Interviewer: We start with a nanobody against a nucleotidyltransferase domain from Bacillota.

Target: MPDRIHNIIYQFSQQLKDIMESKLTKVIVYGSYARGDYNSSSDVDVMILVKMSDNEIKKIENQVYDLAFDIEMDTGVDISPIIKNEEQYEYWLDTLPFYKNIHEEGVIVNG

Starting binder: EVQLVESGGGVVQPGGSLRLSCAASGFTFRGVFMYWYRQAAGIERELIASISPGGRTYYADSVKGRFTISRDNSENTMYLQMNSLRAEDTGLYYCVKRPPVGGPRPPGEPRKHWGQGTLVTVSS

In silico complex, binder last:
């Protein structure tokens, strides 16, 4: 993962902390940037693990999308965030291929 | 299948107004970043306005104060209200979306999906 991308996602994670405070537990880059097979068209896939229920996530998800939007407009880097409850992610980690792949190839940027 | 259908283009005098629409289908509209691009003859496509799923907007300096982007999630439609039109606004206007946020993505899926465009001509 390029240093520029790591720094942008670290900045994103600090802004996420302003919204979520102690409920933010991890920010994980996955997909092509984590594997190293990205190209100039690739977006940055980001898993955001939180101590929040689905209803709590729904109340703040637009703020998260607005942060990703602002970074895209400022940097040209497309961020594709997904917000999941940490306990649910860990519960399904060995069963769901999507979560297993994030666990195996993901790069923790904050947490 | 993803479909983005622009409408509302036409011929208008300088200083006039047009409202472009983009009807969307084949995806979950309310979770998607949406964009208007334009292309004048012989020039590369230019991003002119963007809207986030939550309704935050961005405008290129060339259109700021004259154009307004909006979305109606109940009608799966994005709009571009264009006021105080100038000759340099003439071009083909594209509705664009990027993939929905979250979840696994099919291999080879394009990062952005483009409509076919609607033509705006500003002339006296």
């Amino acid at each position: 993962m390029p240093d520029r991308i790591h720094n942008i996602i670290y900045q994103f994670s600090q802004q996420l902390k302003d919204i979520m405070e102690s409920k933010l537990t991890k920010v994980i880059v996955y997909g092509s940037y984590a594997r190293g097979d990205y190209n100039s068209s690739s977006d940055v896939d980001v898993m955001i693990l939180v101590k929040m229920s689905d209803n709590e996530i729904k109340k703040i998800e637009n703020q998260v999308y607005d942060l990703a939007f602002d970074i895209e407009m400022d940097t040209g880097v497309d961020i594709s965030p997904i917000i999941k409850n940490e306990e649910q992610y860990e519960y399904w980690l060995d069963t769901l291929p999507f979560y297993k792949n994030i666990h195996e190839e993901g790069v923790i940027v904050n947490g | 299948e993803v479909q983005l259908v622009e409408s509302g283009g036409g011929v208008v005098q300088p200083g006039g107004s047009l409202r472009l629409s983009c009807a969307a289908s084949g995806f979950t509209f309310r979770g998607v970043f949406m964009y208007w691009y334009r292309q004048a003859a012989g020039i590369e496509r230019e991003l002119i306005a963007s809207i986030s799923p939550g309704g935050r907007t961005y405008y290129a300096d060339s259109v700021k104060g004259r154009f307004t982007i909006s979305r109606d999630n109940s009608e799966n439609t994005m709009y571009l209200q264009m006021n105080s039109l100038r000759a340099e606004d003439t071009g083909l206007y594209y509705c664009v979306k990027r993939p929905p946020v979250g979840g696994p993505r099919p291999p080879g899926e394009p990062r952005k999906h483009w409509g076919q465009g609607t033509l705006v001509t500003v002339s006296s």

How does the nanobody sit?

Designer: Every structure and binding effect here is computed, not measured. Numbering runs sequentially along each chain. The binder's CDR1 and CDR2 loops cover a target helix where Tyr65, Phe69 and Met73 lie among acidic Asp66, Asp70 and Glu72. CDR3 reaches the target's strand around Asp78 and its loop around Asp43.

Interviewer: Imagine a mutant with R56V/Y58R. In CDR2, Arg56 forms salt bridges with target Asp66 and Asp70, and Tyr58 rests on target Phe69 and Met73. How would affinity compare?

Designer: Lower, by prediction. Val56 has no steady contact, while Arg58 takes over the bridge to Asp70. The pose shifts and binder Tyr35 loses its hydrogen bond to target Glu72, so relocating the charge seems a poor trade.

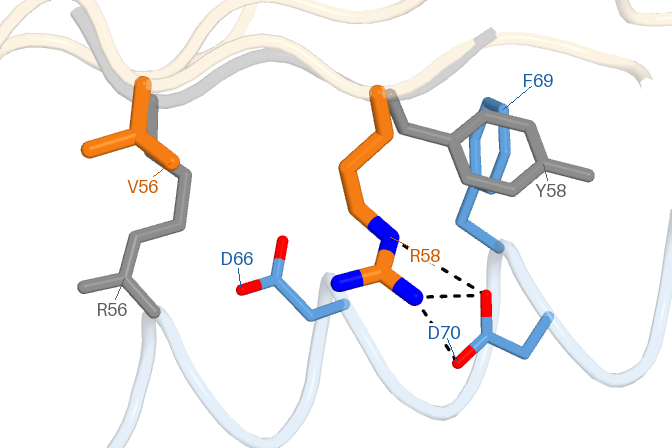
Y58R and R56V near target Asp66, Phe69 and Asp70, with the old binder laid onto the new pose, old side chains gray, new ones orange and target residues blue. The close-ups each come from a single predicted structure, whose polar contacts are dashed; only those that persist from model to model count as bonds in the text.

Interviewer: Is R30K/S50I worth it? Binder Arg30 grazes target Glu61, and Ser50 sits against target Phe69 and Met73.

Designer: Probably not; binding is predicted to fall sharply. No reliable pose emerges. Isoleucine may crowd the helix, but I can't separate the swaps.

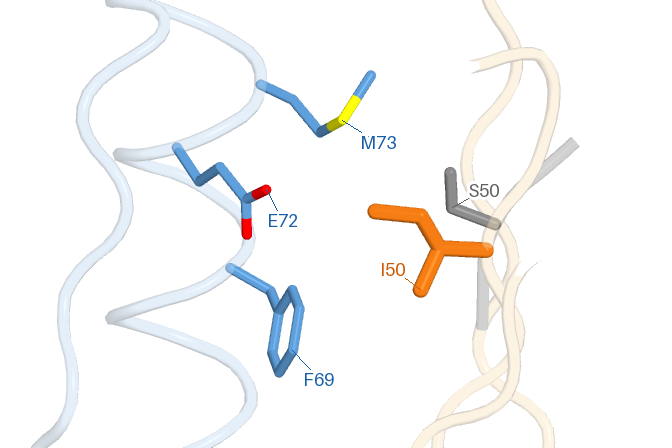
S50I beside target Phe69, Glu72 and Met73.

Interviewer: Which way would G102S/R105G/R111E move binding? In CDR3, Gly102 brushes target Pro81 and Ile82, Arg105 pairs with target Asp43 and Asp45, and Arg111 meets target Ser41, Asp43 and Asp78.

Designer: Far downward, the prediction says, with no dependable pose. Removing two positive charges and adding a negative one may suit this acidic patch badly, and serine could contribute.

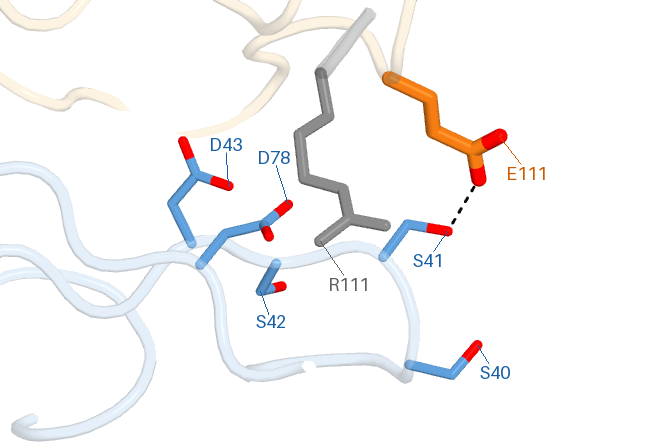
R111E near target Ser41, Asp43 and Asp78.

Interviewer: How would F33V/S50L/G103Y compare? Binder Phe33 lies on target Tyr65 and Phe69, Ser50 on Phe69 and Met73, and Gly103 skims target Ile82 and Phe98.

Designer: Much lower predicted affinity. Leu50 keeps serine's partners and Tyr103 only grazes Ile82, but Val33 loses Tyr65. Despite new CDR3 contacts, CDR2 loses several along the helix, which suggests a poorer fit there.

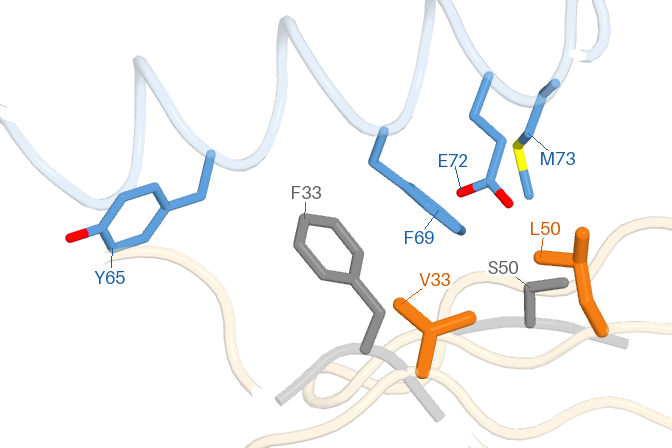
S50L and F33V against target Tyr65, Phe69 and Met73.

Interviewer: Is S50R/R111I worthwhile? Binder Ser50 touches target Phe69 and Met73, and Arg111 bridges to target Asp78.

Designer: Probably not; a large loss is expected. There is no trustworthy pose to explain it, though arginine may be too bulky for serine's place.

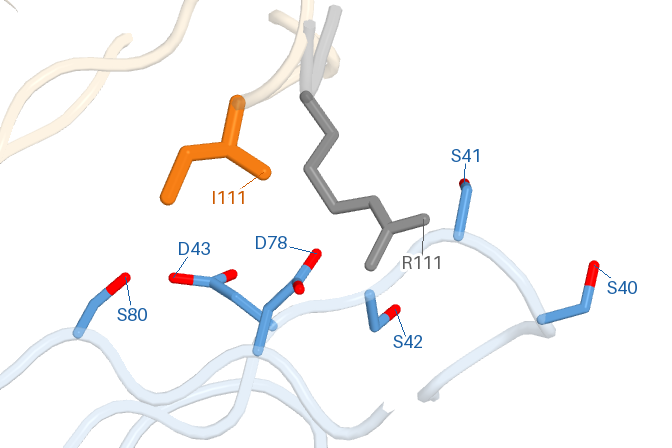
R111I near target Ser41, Asp43 and Asp78.

Interviewer: Where would G54L/G102Y take binding? Binder Gly54 lightly touches target Asn62 and Asp66, as Gly102 does target Pro81 and Ile82.

Designer: Steeply downward in the prediction, with the pose unresolved. Glycine allows close approaches and unusual backbone turns, which either loop might need.

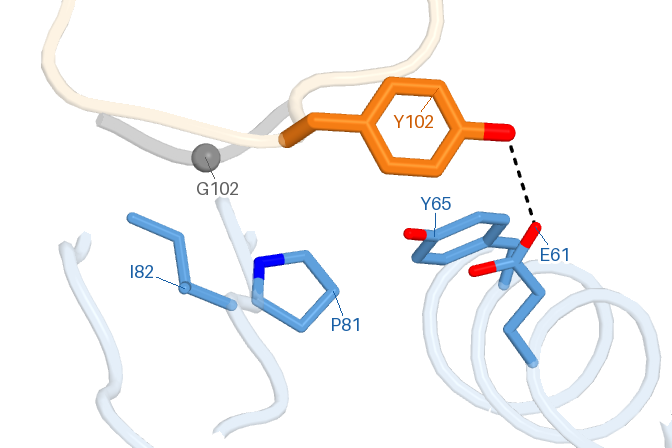
G102Y near target Tyr65, Pro81 and Ile82.

Interviewer: Picture G31R/F33Y/V101P. Binder Gly31 has no steady partner, Phe33 covers target Tyr65 and Phe69, and Val101 also meets Tyr65. How does affinity compare?

Designer: It is predicted to be higher, making this the best design so far. Tyr33 keeps the ring packing and adds hydrogen bonds to target Asp66 and the helix backbone. Pro101 still meets Tyr65, and Arg31 finds no steady partner. Elsewhere, binder Arg98 gains a hydrogen bond to target Ser80, while binder Ser52 loses one to Asp66. No single swap can take the credit.

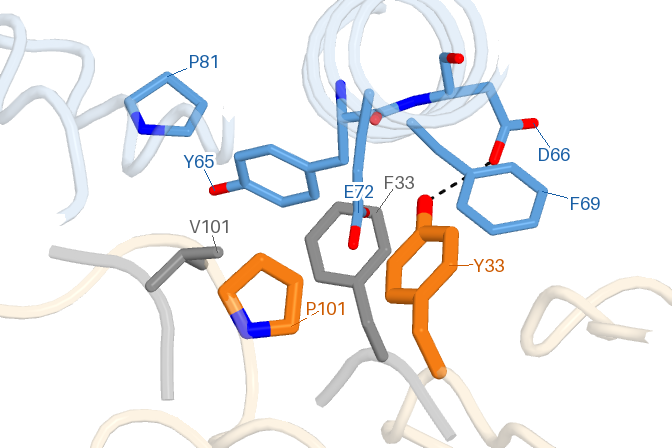
F33Y and V101P near target Tyr65, Asp66 and Phe69.

Interviewer: Is G103V/K112R worth adding? Binder Gly103 only brushes target Ile82, and Lys112 hardly reaches target Asp78.

Designer: Probably, yes. A gain is predicted, and both swaps carry forward. Val103 still only brushes Ile82, but Arg112 bridges to target Glu72 and Asp78, and binder Gly102 gains a backbone-to-backbone hydrogen bond with target Pro81. Arginine's broad charged tip may suit the two acids, while valine may steady the loop.

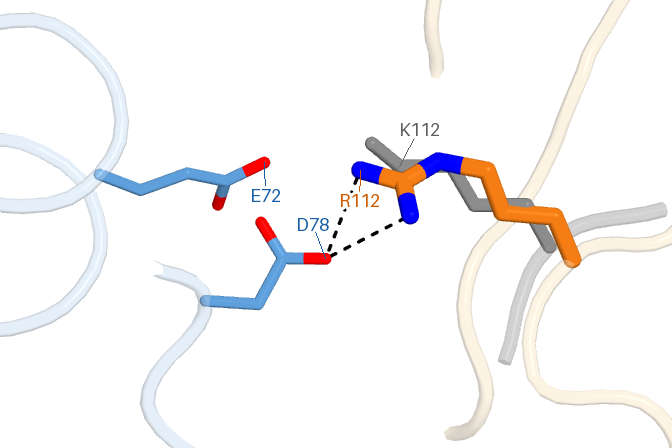
K112R with target Glu72 and Asp78.

Interviewer: In what direction, if any, would R31L/R105K move binding? Binder Arg31 is near the like-charged target Lys58, and Arg105 pairs with target Asp43.

Designer: Predicted binding stays put, so neither swap is kept. Neither new residue makes a steady contact. Perhaps that salt bridge matters little, or relief from repulsion offsets its loss.

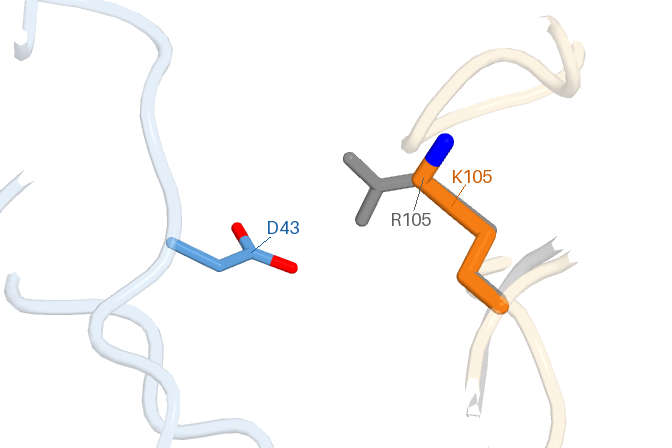
R105K near target Asp43.

Interviewer: Suppose we take Y58P/R105E/R111H. Binder Tyr58 touches target Met73, both arginines pair with target Asp43, and Arg111 also bonds to the backbone of target Ser41. How does that compare?

Designer: Far lower computed affinity, with no credible pose. Proline could distort the CDR2 backbone, and glutamate could repel Asp43.

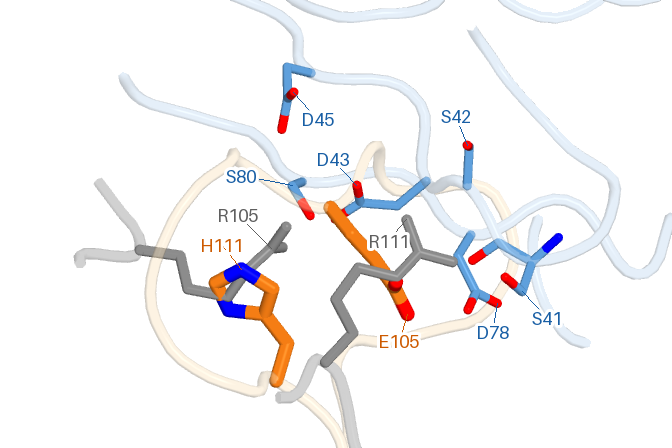
R111H and R105E laid onto the earlier design's pose, near target Ser41, Asp43 and Asp45.

Interviewer: Would Y33F/P101V pay off? Binder Tyr33 lies on target Tyr65 and Phe69 and hydrogen-bonds to the helix, while Pro101 touches Tyr65.

Designer: Probably, yes. Predicted binding rises, and this becomes the best design so far. Phe33 gives up the hydrogen bonds but adds target Ala68, and Val101 adds target Pro81. Binder Ser52 regains target Asp66, and binder Pro53 regains Tyr65. Both swaps restore starting residues, so an earlier group's success needn't mean each member helps. Here, close nonpolar packing seems to outweigh the hydroxyl's bonds.

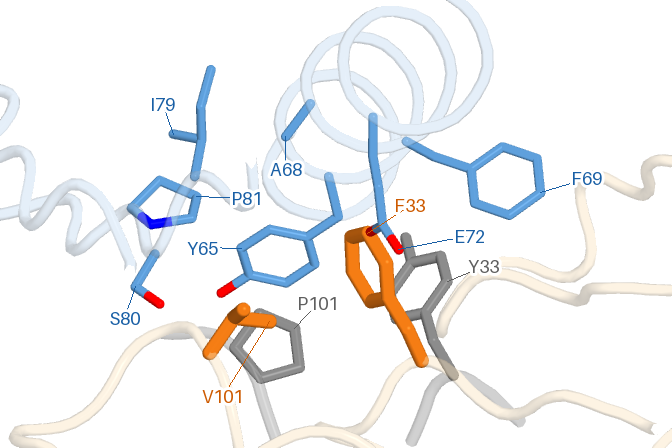
Y33F and P101V among target Tyr65, Ala68, Phe69 and Pro81.

Interviewer: Which way does F33W/R111Y push binding? Binder Phe33 nestles against target Tyr65, Ala68 and Phe69, while Arg111 touches target Ser41 and pairs with Asp78.

Designer: Strongly downward, as modelled. Trp33 keeps the same partners, and Tyr111 lies along target Ser41 to Asp43 without the salt bridge. Binder Ser50 loses target Met73 and binder Val101 loses target Pro81, so the larger ring at 33 may displace its neighbours.

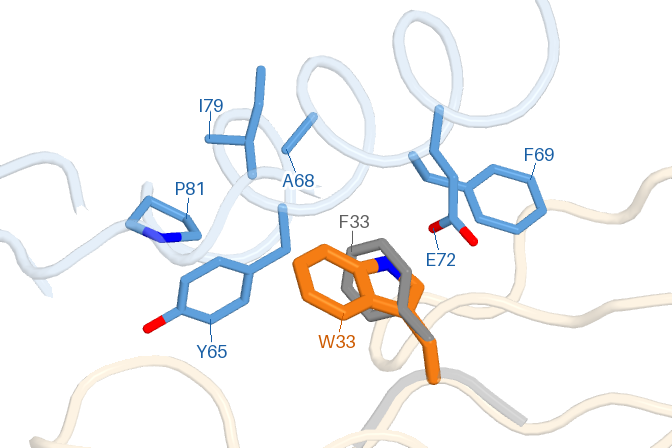
F33W against target Tyr65, Ala68 and Phe69.

Interviewer: Imagine P53Q/G102F/R111N. Binder Pro53 rests on target Tyr65, Gly102 bonds to the backbone of target Pro81, and Arg111 pairs with target Asp78. What happens to affinity?

Designer: It is predicted to be much lower. Gln53 hydrogen-bonds to target Asn62 and Asn111 to Asp78, while Phe102 meets target Glu61 and Tyr65 instead of Pro81. Binder Arg56 also loses its bridge to target Asp66. The new contacts apparently fail to replace the old ones.

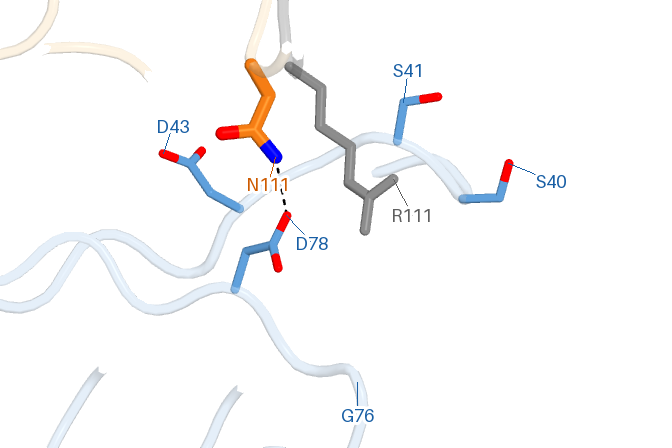
R111N near target Ser41, Asp43 and Asp78.

Interviewer: Is V103E/R111L worth making? Binder Val103 skims target Ile82, and Arg111 meets target Ser41 and Asp78.

Designer: Not for binding; little change is expected, and the best design so far stands. Glu103 still skims Ile82, and Leu111 lies against target Ser41 and Ser42. Binder Arg98 picks up a bridge to Asp78, possibly covering for the missing arginine.

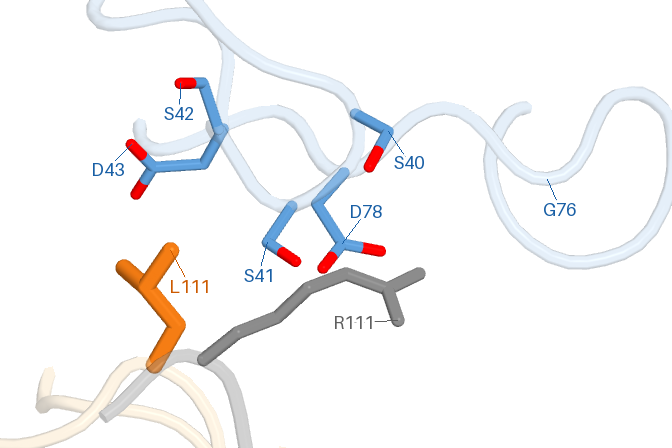
R111L beside target Ser41, Ser42 and Asp78.

Interviewer: Where would S50M/G102L/P104L send binding? Binder Ser50 touches target Phe69 and Met73, Gly102 bonds to target Pro81, and Pro104 rests on target Ile82 and Phe98.

Designer: Far downward, by prediction, and the pose is uncertain. Crowding at 50 or 102 would fit the other mutants there, though losing proline's rigidity could also matter.

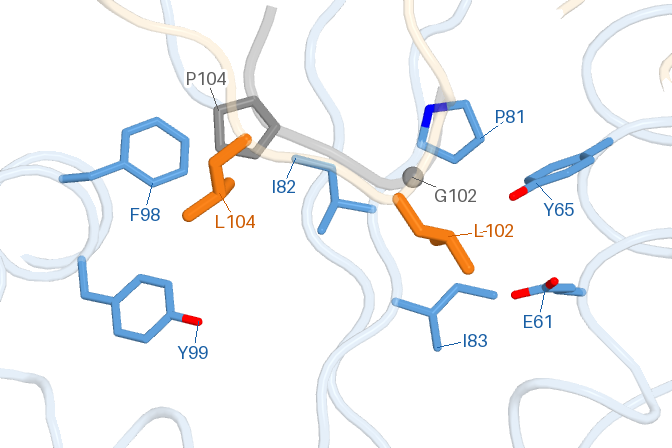
G102L and P104L near target Pro81, Ile82 and Phe98.

Interviewer: How would R31M/Y58L compare? Binder Arg31 grazes target Glu61 and Tyr65, and Tyr58 covers target Phe69 and Met73.

Designer: Lower affinity is expected. Met31 settles on Tyr65 and Leu58 keeps both partners, so the contacts don't explain the drop.

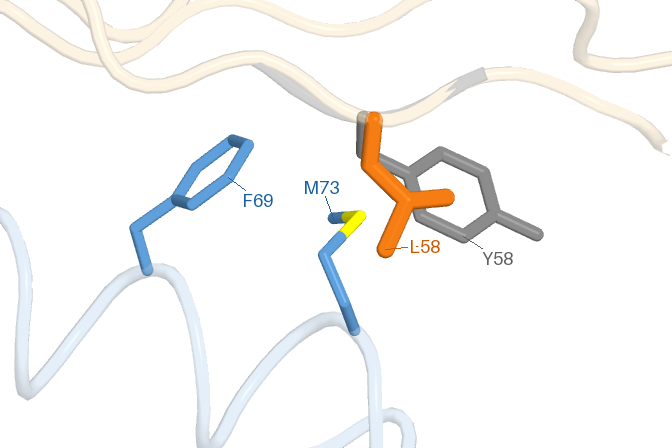
Y58L against target Phe69 and Met73.

Interviewer: Is there a case for G54E/R56G/T57S? In CDR2, Gly54 brushes target Asn62 and Asp66, Arg56 bridges to target Asp66 and Asp70, and Thr57 skims target Phe69.

Designer: Probably not; predicted binding falls a long way, without a convincing pose. Removing a positive charge and adding a negative one beside an acidic helix is a plausible cause.

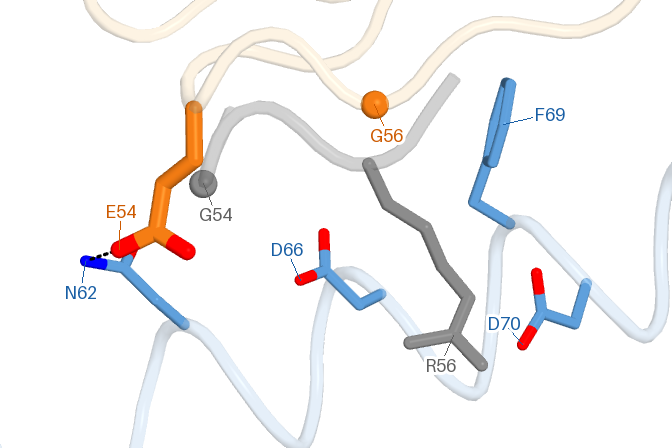
R56G and G54E near target Asn62, Asp66 and Asp70.

Interviewer: In what direction would Y35F/G54D move it? Binder Tyr35 hydrogen-bonds to target Glu72, and Gly54 just reaches target Asn62 and Asp66.

Designer: Sharply downward, in the prediction. Phe35 lacks the hydroxyl for that bond and touches target Phe69 instead. Asp54 meets Asn62 but puts negative charge near Asp66. Either swap could be costly.

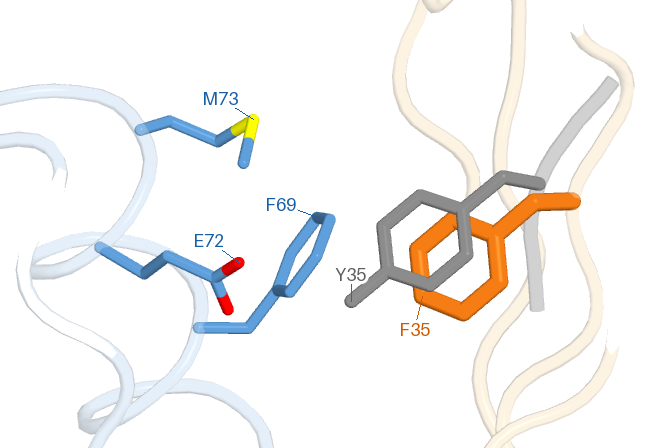
Y35F near target Phe69, Glu72 and Met73.

Interviewer: Consider R98H/R111L. Binder Arg98 bridges to target Glu72, lies against Asp78, and hydrogen-bonds to Ser80 and the Ile79 backbone. Binder Arg111 also pairs with Asp78. How would affinity compare?

Designer: Much lower, as computed. His98 hydrogen-bonds to Asp78 but loses the other partners, and Leu111 touches target Asp43 and Asp78. Since R111L is tolerated alongside V103E, suspicion falls on R98H, or on losing both arginines together.

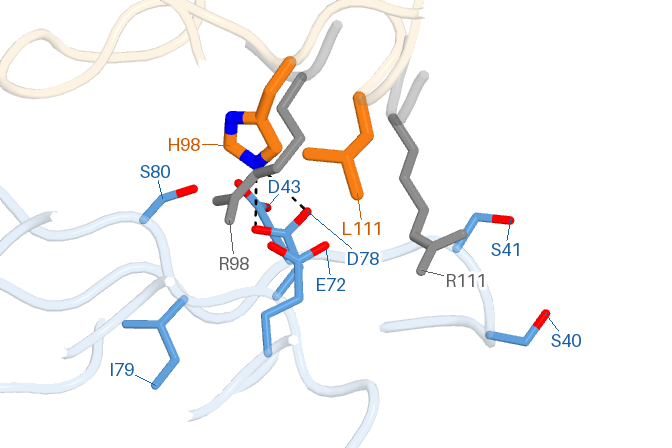
R98H and R111L near target Glu72, Asp78, Ile79 and Ser80.

Interviewer: Which design comes out best overall?

Designer: The one carrying G31R/G103V/K112R, which is predicted to bind far better than the start, with a confidently modelled interface.

Its sequence: EVQLVESGGGVVQPGGSLRLSCAASGFTFRRVFMYWYRQAAGIERELIASISPGGRTYYADSVKGRFTISRDNSENTMYLQMNSLRAEDTGLYYCVKRPPVGVPRPPGEPRRHWGQGTLVTVSS

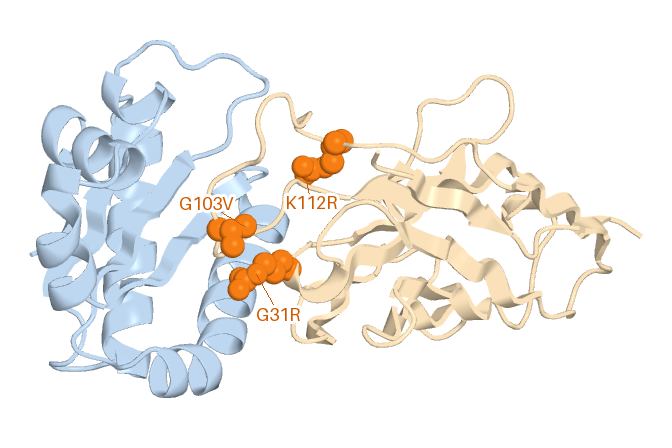
The whole final complex, with the target pale blue, the binder pale orange and side chains that differ from the start as orange spheres.

Interviewer: So what does this target want from a binder?

Designer: The predictions favor close packing surrounded by positive charge. On the helix, that means the binder's Phe33 and Tyr58 rings, helped by Pro53 and Val101, covering target Tyr65, Ala68, Phe69 and Met73. Binder Pro104 adds nonpolar contact with target Ile82 and Phe98.

For the acids, they favor binder Arg56 facing target Asp66 and Asp70, and binder Arg98 and Arg112 around target Glu72 and Asp78. The hydroxyls of binder Tyr35 and Ser52 supply hydrogen bonds to the same acidic helix. Binder positions 31, 103, 105 and 111 tolerate some changes.

They also favor keeping binder Ser50, Gly54 and Gly102 small, the last with its backbone bonded to target Pro81. Because the swaps come in groups, each preference is an inference. The predictions weigh against adding bulk at those small positions, shrinking or enlarging the ring at 33, placing acids beside target acids, and removing an arginine whose partners nothing else can take over.